# A minibinder against an EthD family reductase

Target, an EthD family reductase from Actinomycetes: MTAKLTMIYANPVDEEEFERRYKAHKELVSQVPDLLRAEYGKVFPKEDGTPRPRWRTADLYFADYDTAVAAFEHDNGMAVGRDAFDLATGGVEFLLSDIED

Starting minibinder, 68 residues: SDEEKLKAILDGVDIIIYFQARAFLKKMSEKQAKEFIELIAKAAEESPEGMATYDEIEKIFESVMAKN

A model of the two together, with the target as the first chain:
């Protein structure tokens, strides 16, 4: 696998609301064309009891860069992007990476 | 090119916003594309932080496509 799109969510304004909406968000992600795999992370709180550095991550895997781009230009991929920004009351970052050996 | 201008205007925004804008650009005539790029550039300048949002890009797209 040669490309992945990573979503990183900052701590939301309302954690319970985020978690309720995230269930539907995962269903939208499952409809992204040519998606090989999705991994959904919940970030561990820090050992010292301070707030989590981030809230959640998602990693979406594609065969290559061009496939990932086409998926997110498709209506279903655009729906994921839109929903992510609506969901992310604390912010979200998208990172598109080449997966090296 | 129109894609190169768009990329320059949206440099520094989240890459997914650029992909959205590029997908919209591909649905346009040459005249519509020019107007789209101009409106996006204006919106980016008017933002206090120079940021475009997903909703803002979609609103501009709809405005350009509604014109006859």
């Amino acid at each position: 696998m040669t490309a992945k799109l990573t979503m990183i969510y900052a701590n939301p304004v309302d954690e319970e609301e985020f978690e309720r909406r995230y269930k539907a968000h995962k269903e939208l992600v499952s409809q992204v064309p040519d998606l090989l795999r999705a991994e959904y992370g919940k970030v561990f709180p820090k050992e010292d009891g301070t707030p989590r550095p981030r809230w959640r991550t998602a990693d979406l895997y594609f065969a290559d860069y061009d496939t990932a781009v086409a998926a997110f230009e498709h209506d279903n991929g655009m729906a994921v992007g839109r929903d992510a920004f609506d969901l992310a009351t604390g912010g979200v970052e998208f990172l598109l990476s080449d997966i090296e050996d | 090119s129109d894609e190169e201008k768009l990329k320059a205007i949206l440099d520094g925004v989240d890459i997914i916003i650029y992909f959205q804008a590029r997908a919209f650009l591909k649905k346009m005539s040459e005249k519509q594309a020019k107007e789209f790029i101009e409106l996006i550039a204006k919106a980016a300048e008017e933002s206090p932080e120079g940021m475009a949002t997903y909703d803002e890009i979609e609103k501009i797209f709809e405005s350009v496509m509604a014109k006859n």

The target site combines a helical surface, including Val69, Phe72, Met78, Gly81 and Phe85, with the strand residues Leu5, Phe94, Leu95 and Leu96. Alongside these nonpolar groups, the target offers the charges of Glu73, Asp75 and Arg82. The binder meets them with helix 2, the loop before it, and helix 4.

Every structure and binding outcome here is computed, and nothing has been measured. Each trial makes changes to the template, the best binder so far, which at first is the starting design.

## The helix faces and the loop before helix 2

Trial 1 combines K26H with Y54S, and predicted binding is reduced. In the template, binder Lys26 on helix 2 forms a salt bridge with target Glu73, while Tyr54 on helix 4 lies against target Gly81, Arg82 and Phe85. The variant cannot be placed reliably. Losing either the charge or the ring could be responsible.

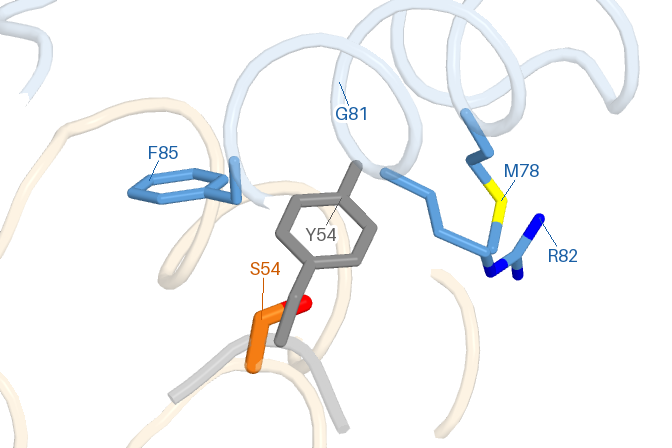
Y54S overlaid on the template's pose, with the old side chain gray, the new one orange, and target Met78, Gly81, Arg82 and Phe85 blue. Dashes in these pictures mark polar contacts in a single prediction; the text goes by what most predictions agree on, which may be fewer bonds.

Trial 2, D14I with R22Y, gives a poorer predicted binder. The binder's loop residue Asp14 touches target Phe85 and Phe94 and hydrogen-bonds to the latter's backbone, while binder Arg22 pairs with target Glu73. Both charges are removed, and the variant's position is too uncertain to show what follows.

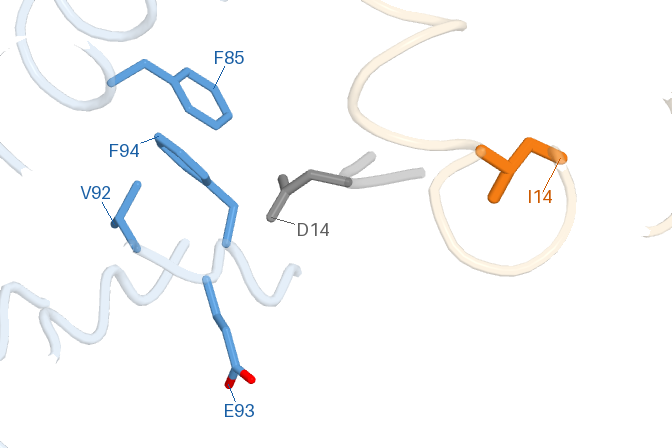
D14I overlaid on the template's pose, near target Phe85, Val92, Glu93 and Phe94.

Trial 3 makes I17T alone, and predicted binding is improved. Binder Ile17 rests against target Phe85, which the smaller, more polar threonine only grazes. Binder Ile16 gains target Leu5, binder Lys27 pairs with target Asp75, and binder Tyr54 hydrogen-bonds to the backbone of target Met78. In exchange, the binder loses the Asp14 hydrogen bond, Ile16's contact with target Phe85 and Tyr54's with target Gly81. Less bulk may let the helix settle differently. I17T enters the template.

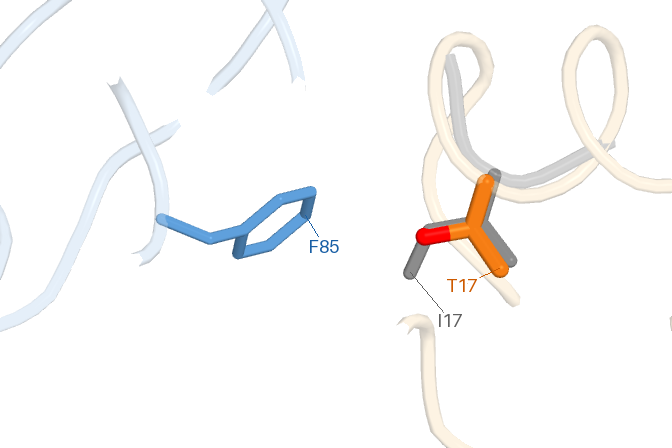
I17T beside target Phe85.

In trial 4, D14T and E58Y bring a large predicted loss. Binder Asp14 contacts target Phe94, and Glu58 on helix 4 forms a salt bridge with target Arg82. No dependable complex emerges, but tyrosine cannot supply the negative charge that complements the arginine.

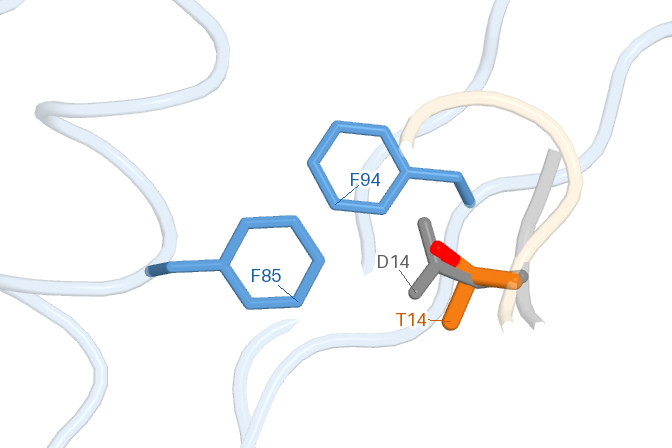
D14T beside target Phe85 and Phe94.

## The nonpolar patch from the strands to Met78

Trial 5 introduces I15K and F19Y, and predicted affinity falls sharply. Binder Ile15 and Phe19 both cover target Leu96, with Phe19 also reaching target Val69. The variant's placement is unresolved. Burying a charge or a hydroxyl against these hydrocarbon side chains is plausibly costly.

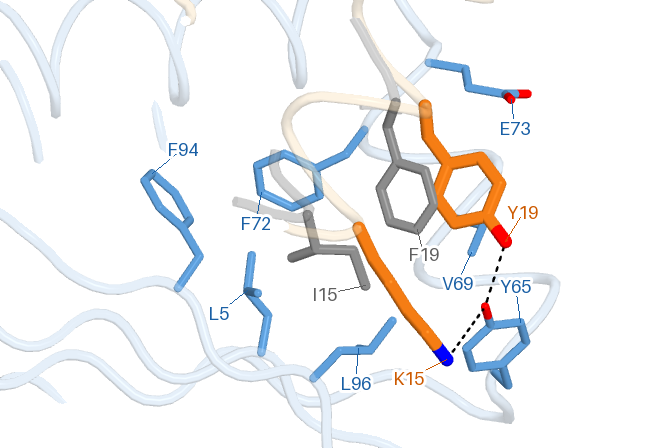
I15K and F19Y among target residues including Val69, Phe72, Phe94 and Leu96.

With I16M and K26H, trial 6 is predicted to bind more weakly. Binder Met16 keeps target Phe72 and Phe94 but trades target Leu5 for Gly81 and Phe85. Binder His26 hardly reaches target Glu73, so that salt bridge is gone, as is the hydrogen bond from binder Tyr54. Added contacts at binder Ile15 and Gln20 apparently do not compensate.

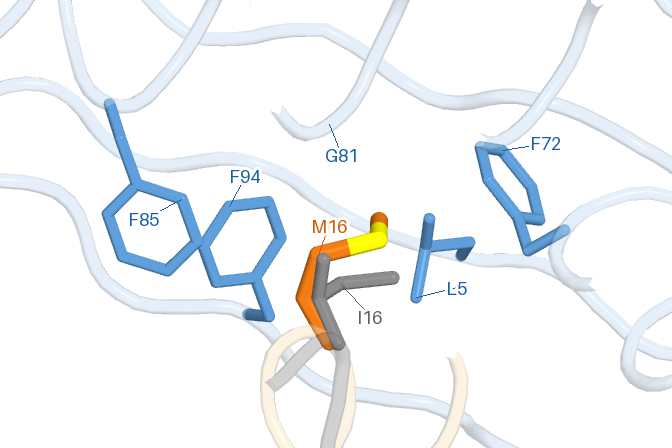
I16M with target Leu5, Phe72, Gly81, Phe85 and Phe94.

Trial 7, I15L with Y54G, yields a much poorer predicted binder. Leucine reshapes the side chain facing target Leu96. Glycine removes both the ring lying against target Arg82 and Phe85 and the hydroxyl available to the target Met78 backbone. That seems the harsher change, though there is no trustworthy structure to confirm it.

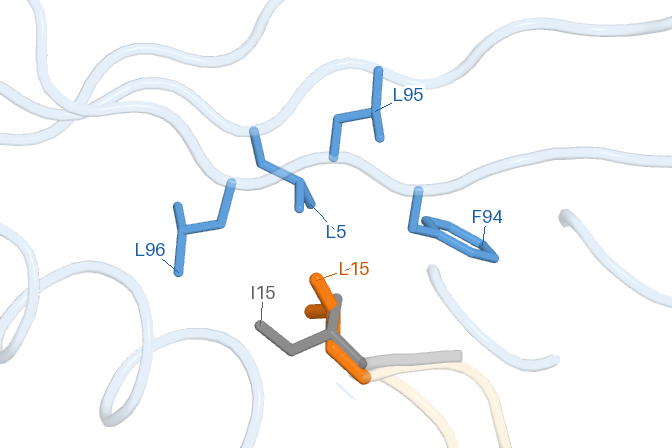
I15L beside target Leu5, Phe94, Leu95 and Leu96.

Trial 8 pairs A23S with Y54Q, and predicted binding is greatly reduced. Binder Ala23 sits against target Glu73 and Met78, where serine adds a polar group. Glutamine at binder position 54 can hydrogen-bond but lacks a broad aromatic face for target Arg82 and Phe85. The variant has no clear placement, so either explanation is tentative.

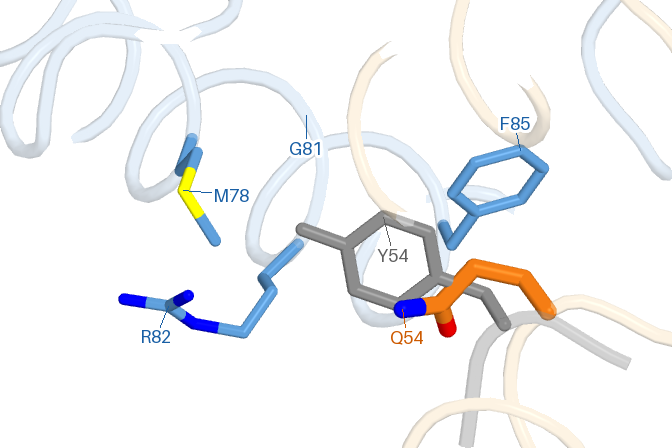
Y54Q with target Met78, Gly81, Arg82 and Phe85.

T17V and Q20D, in trial 9, produce a predicted loss. Binder Val17 restores packing against target Phe85, and binder Asp20 presses on target Met78, which glutamine only brushed. Binder Tyr54 loses its hydrogen bond. Closer contact need not help: a carboxylate suits methionine poorly, and valine may undo the benefit of threonine.

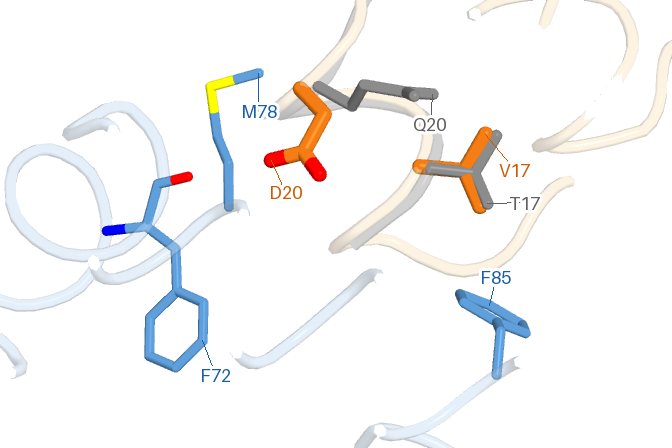
T17V and Q20D near target Phe72, Met78 and Phe85.

Trial 10 makes I16W and E58W, and predicted affinity falls. Binder Ile16 fits among target Leu5, Phe72 and Phe94, where tryptophan may be too large. Replacing binder Glu58 also removes the charge paired with target Arg82. The modelled complex is too uncertain to describe new contacts.

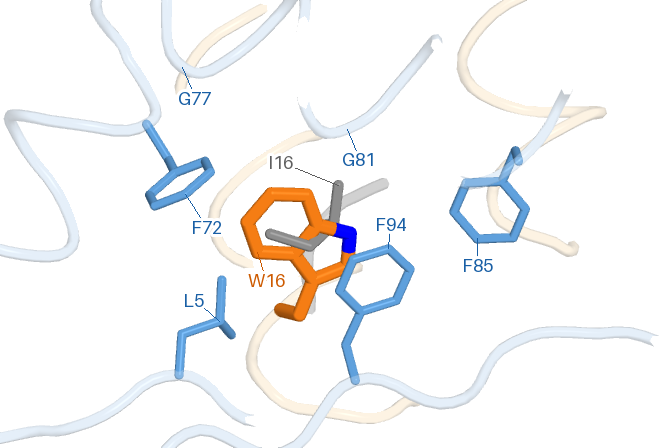
I16W among target residues including Leu5, Phe72, Phe85 and Phe94.

In trial 11, D14K with F19V reduces predicted binding. Binder Lys14 hydrogen-bonds to the backbone of target Val92 instead of resting on Phe94. Binder Val19 contacts target Val69, Phe72 and Glu73 but gives up Leu96. Binder Ile16 shifts from target Leu5 to Phe85, and binder Tyr54 moves its hydrogen bond from target Met78 to Arg82. Weaker packing on the strands may explain the loss.

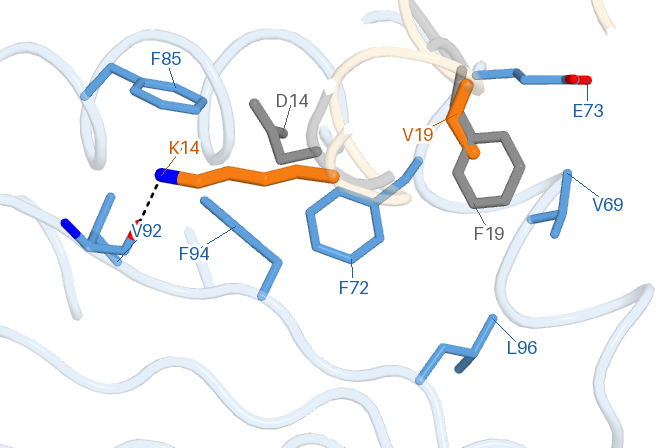
D14K and F19V near target residues including Val69, Val92, Phe94 and Leu96.

## Around target Gly81, Glu73 and Phe94

Trial 12 combines S29N and Y54F, and predicted affinity rises. Binder loop position 29 has no stable target contact before or after. Binder Phe54 gives up the hydrogen bond to target Met78, keeps target Arg82 and Phe85, and adds Gly81. Binder Ile15 also gains target Phe94, and binder Gln20 closes on target Met78. The ring thus seems to matter more than the hydroxyl, although Y54F is not tested alone. Both changes are carried forward.

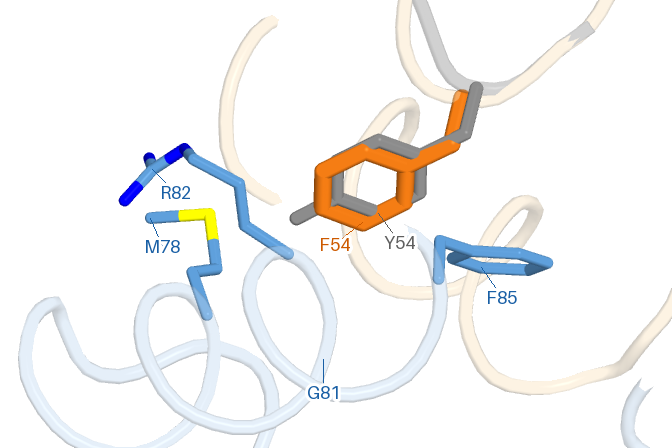
Y54F with target Met78, Gly81, Arg82 and Phe85.

Trial 13, I16L with R22F, is predicted to bind more weakly. Binder Leu16 contacts target Leu5, Phe72 and Phe94 just as isoleucine does, whereas binder Phe22 merely skims target Glu73. The lost salt bridge is the likelier cause, though leucine's different branching could contribute.

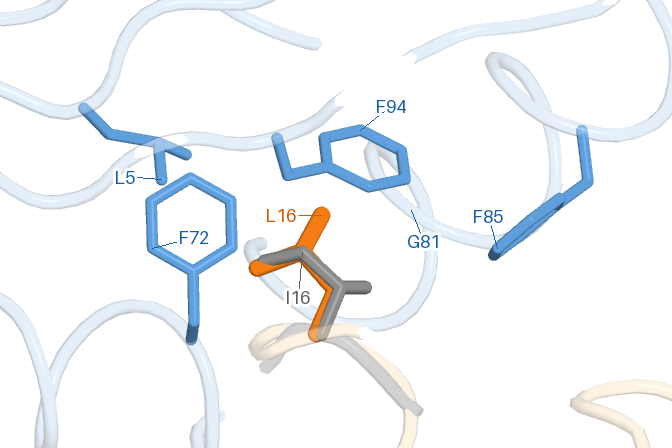
I16L with target Leu5, Phe72, Gly81, Phe85 and Phe94.

In trial 14, D14N and K26R cause a large predicted loss. Binder Asp14 lies against target Phe94, and binder Lys26 pairs with target Glu73. Asparagine keeps the size but drops the charge, while arginine keeps the charge but alters the shape. With no reliable placement, the contacts do not explain so large an effect.

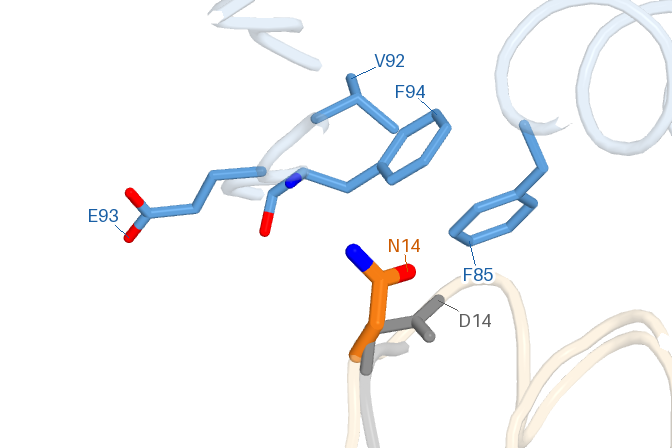
D14N near target Phe85, Val92, Glu93 and Phe94.

Trial 15 makes D14M and F24L, and predicted affinity falls steeply. Methionine replaces the binder's acid beside target Phe94, and leucine replaces the helix 2 ring that touches target Met78. The variant finds no convincing position. Aspartate often stabilizes the start of a helix, which might be its role here.

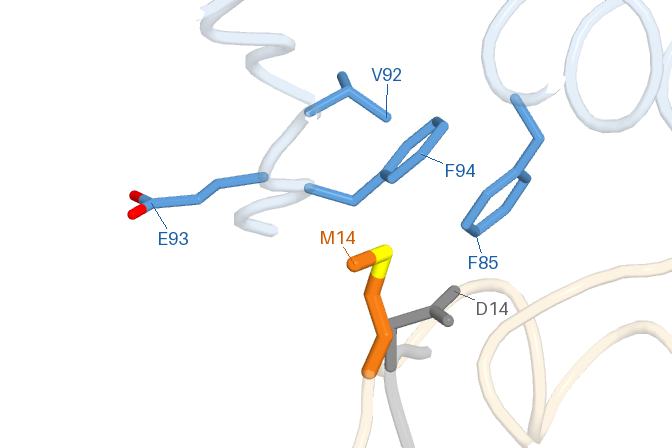
D14M near target Phe85, Val92, Glu93 and Phe94.

## Helix 2 against target Phe72 and Met78

Trial 16, Q20A with A23G, gives a better predicted binder. Binder Ala20 still contacts target Met78, while binder Gly23 leaves it and only grazes target Glu73. Binder Ile15, Ile16 and Phe19 gain target Leu95, Gly81 and Phe72, respectively. Smaller residues may let helix 2 sit closer, offsetting glycine's usual cost in a helix. Both changes join the template.

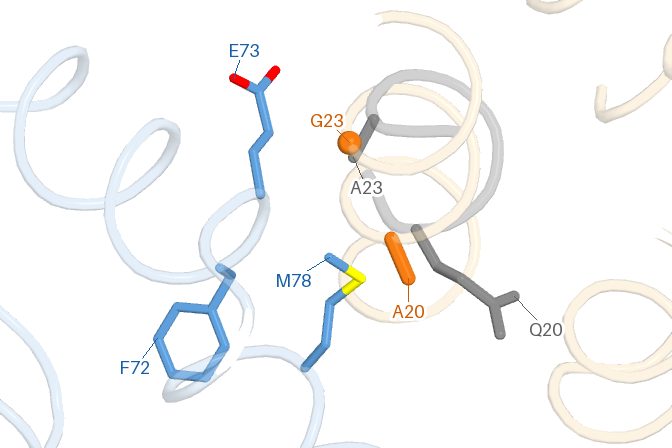
Q20A and A23G facing target Phe72, Glu73 and Met78.

Trial 17 introduces F19A and E56D, and predicted binding is essentially unchanged. Binder Ala19 keeps target Phe72 but loses Val69 and Leu96. Binder Ile15 picks up target Val69 at the expense of Phe94 and Leu95, perhaps filling part of the gap. Binder position 56 makes no lasting target contact either way. The template stays as it is.

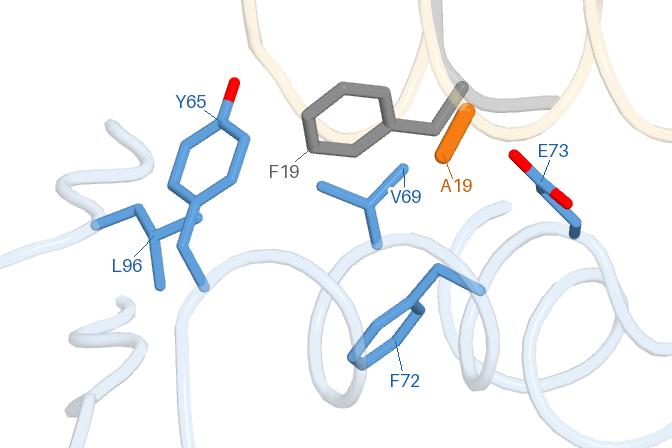
F19A with target Tyr65, Val69, Phe72, Glu73 and Leu96.

F24L and E62A, in trial 18, bring a predicted gain. Binder Leu24 retains the contact with target Met78, position 62 on helix 4 has no steady partner on the target, and binder Ile16 loses target Gly81. These contacts do not explain the improvement. Both changes enter the template. Since F24L is accepted here, D14M becomes the likelier cause of the loss in trial 15, although the templates differ.

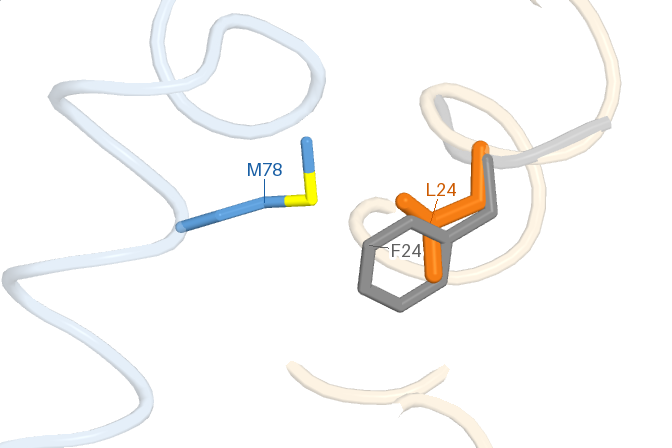
F24L beside target Met78.

Trial 19 pairs F19A with K27R, and predicted affinity stays about level. Binder Ala19 again keeps only target Phe72, and binder Ile15 again moves from target Phe94 and Leu95 to Val69. Binder Arg27 preserves the salt bridge with target Asp75 and adds a hydrogen bond to the target Glu73 backbone, while binder Asp14 loses target Phe85. Neither change is kept.

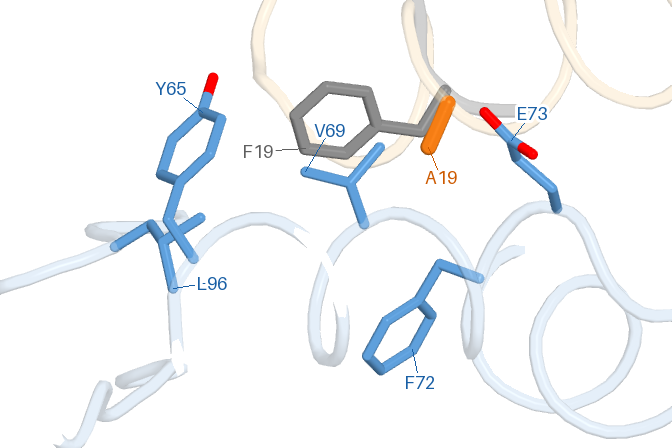
F19A near target Tyr65, Val69, Phe72, Glu73 and Leu96.

## The whole interface

The best design is the template from trial 18. It carries I17T, Q20A, A23G, F24L, S29N, Y54F and E62A, has a confidently modelled interface, and is a far better predicted binder than the starting design.

Final sequence: SDEEKLKAILDGVDIITYFAARGLLKKMNEKQAKEFIELIAKAAEESPEGMATFDEIEKIFASVMAKN

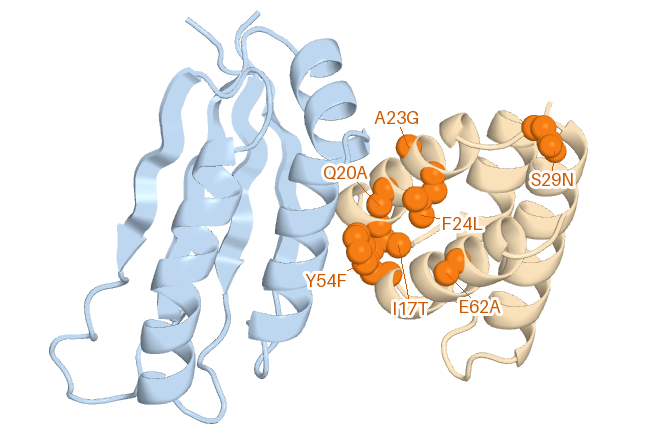
The final complex, with the target pale blue, the binder pale orange, and side chains that differ from the start as orange spheres.

The predictions favor a nonpolar center supported by complementary charges. Only I17T is tested alone, so the other preferences are inferred from paired changes.

At the center, they favor isoleucine at binder position 15, over target Phe94, Leu95 and Leu96, and at 16, among target Leu5, Phe72 and Phe94. Binder position 54 does best with an aromatic ring against target Met78, Gly81, Arg82 and Phe85, and needs no hydroxyl. Binder Phe19 covers target Val69, Phe72 and Leu96, yet alanine is tolerated there. Along the rest of this face, modest size is favored: binder Thr17 near target Phe85, Ala20 and Leu24 against target Met78, and Gly23 near target Glu73.

Around the center, the favored designs keep binder Arg22 and Lys26 for target Glu73, a positive residue at binder position 27 for target Asp75, and binder Glu58 for target Arg82. They also keep Asp14 in the binder's loop, since every variant replacing it is a poorer predicted binder. The predictions argue against trading salt bridges for aromatic bulk, placing charges against target Leu96 or Met78, and removing the ring at binder position 54.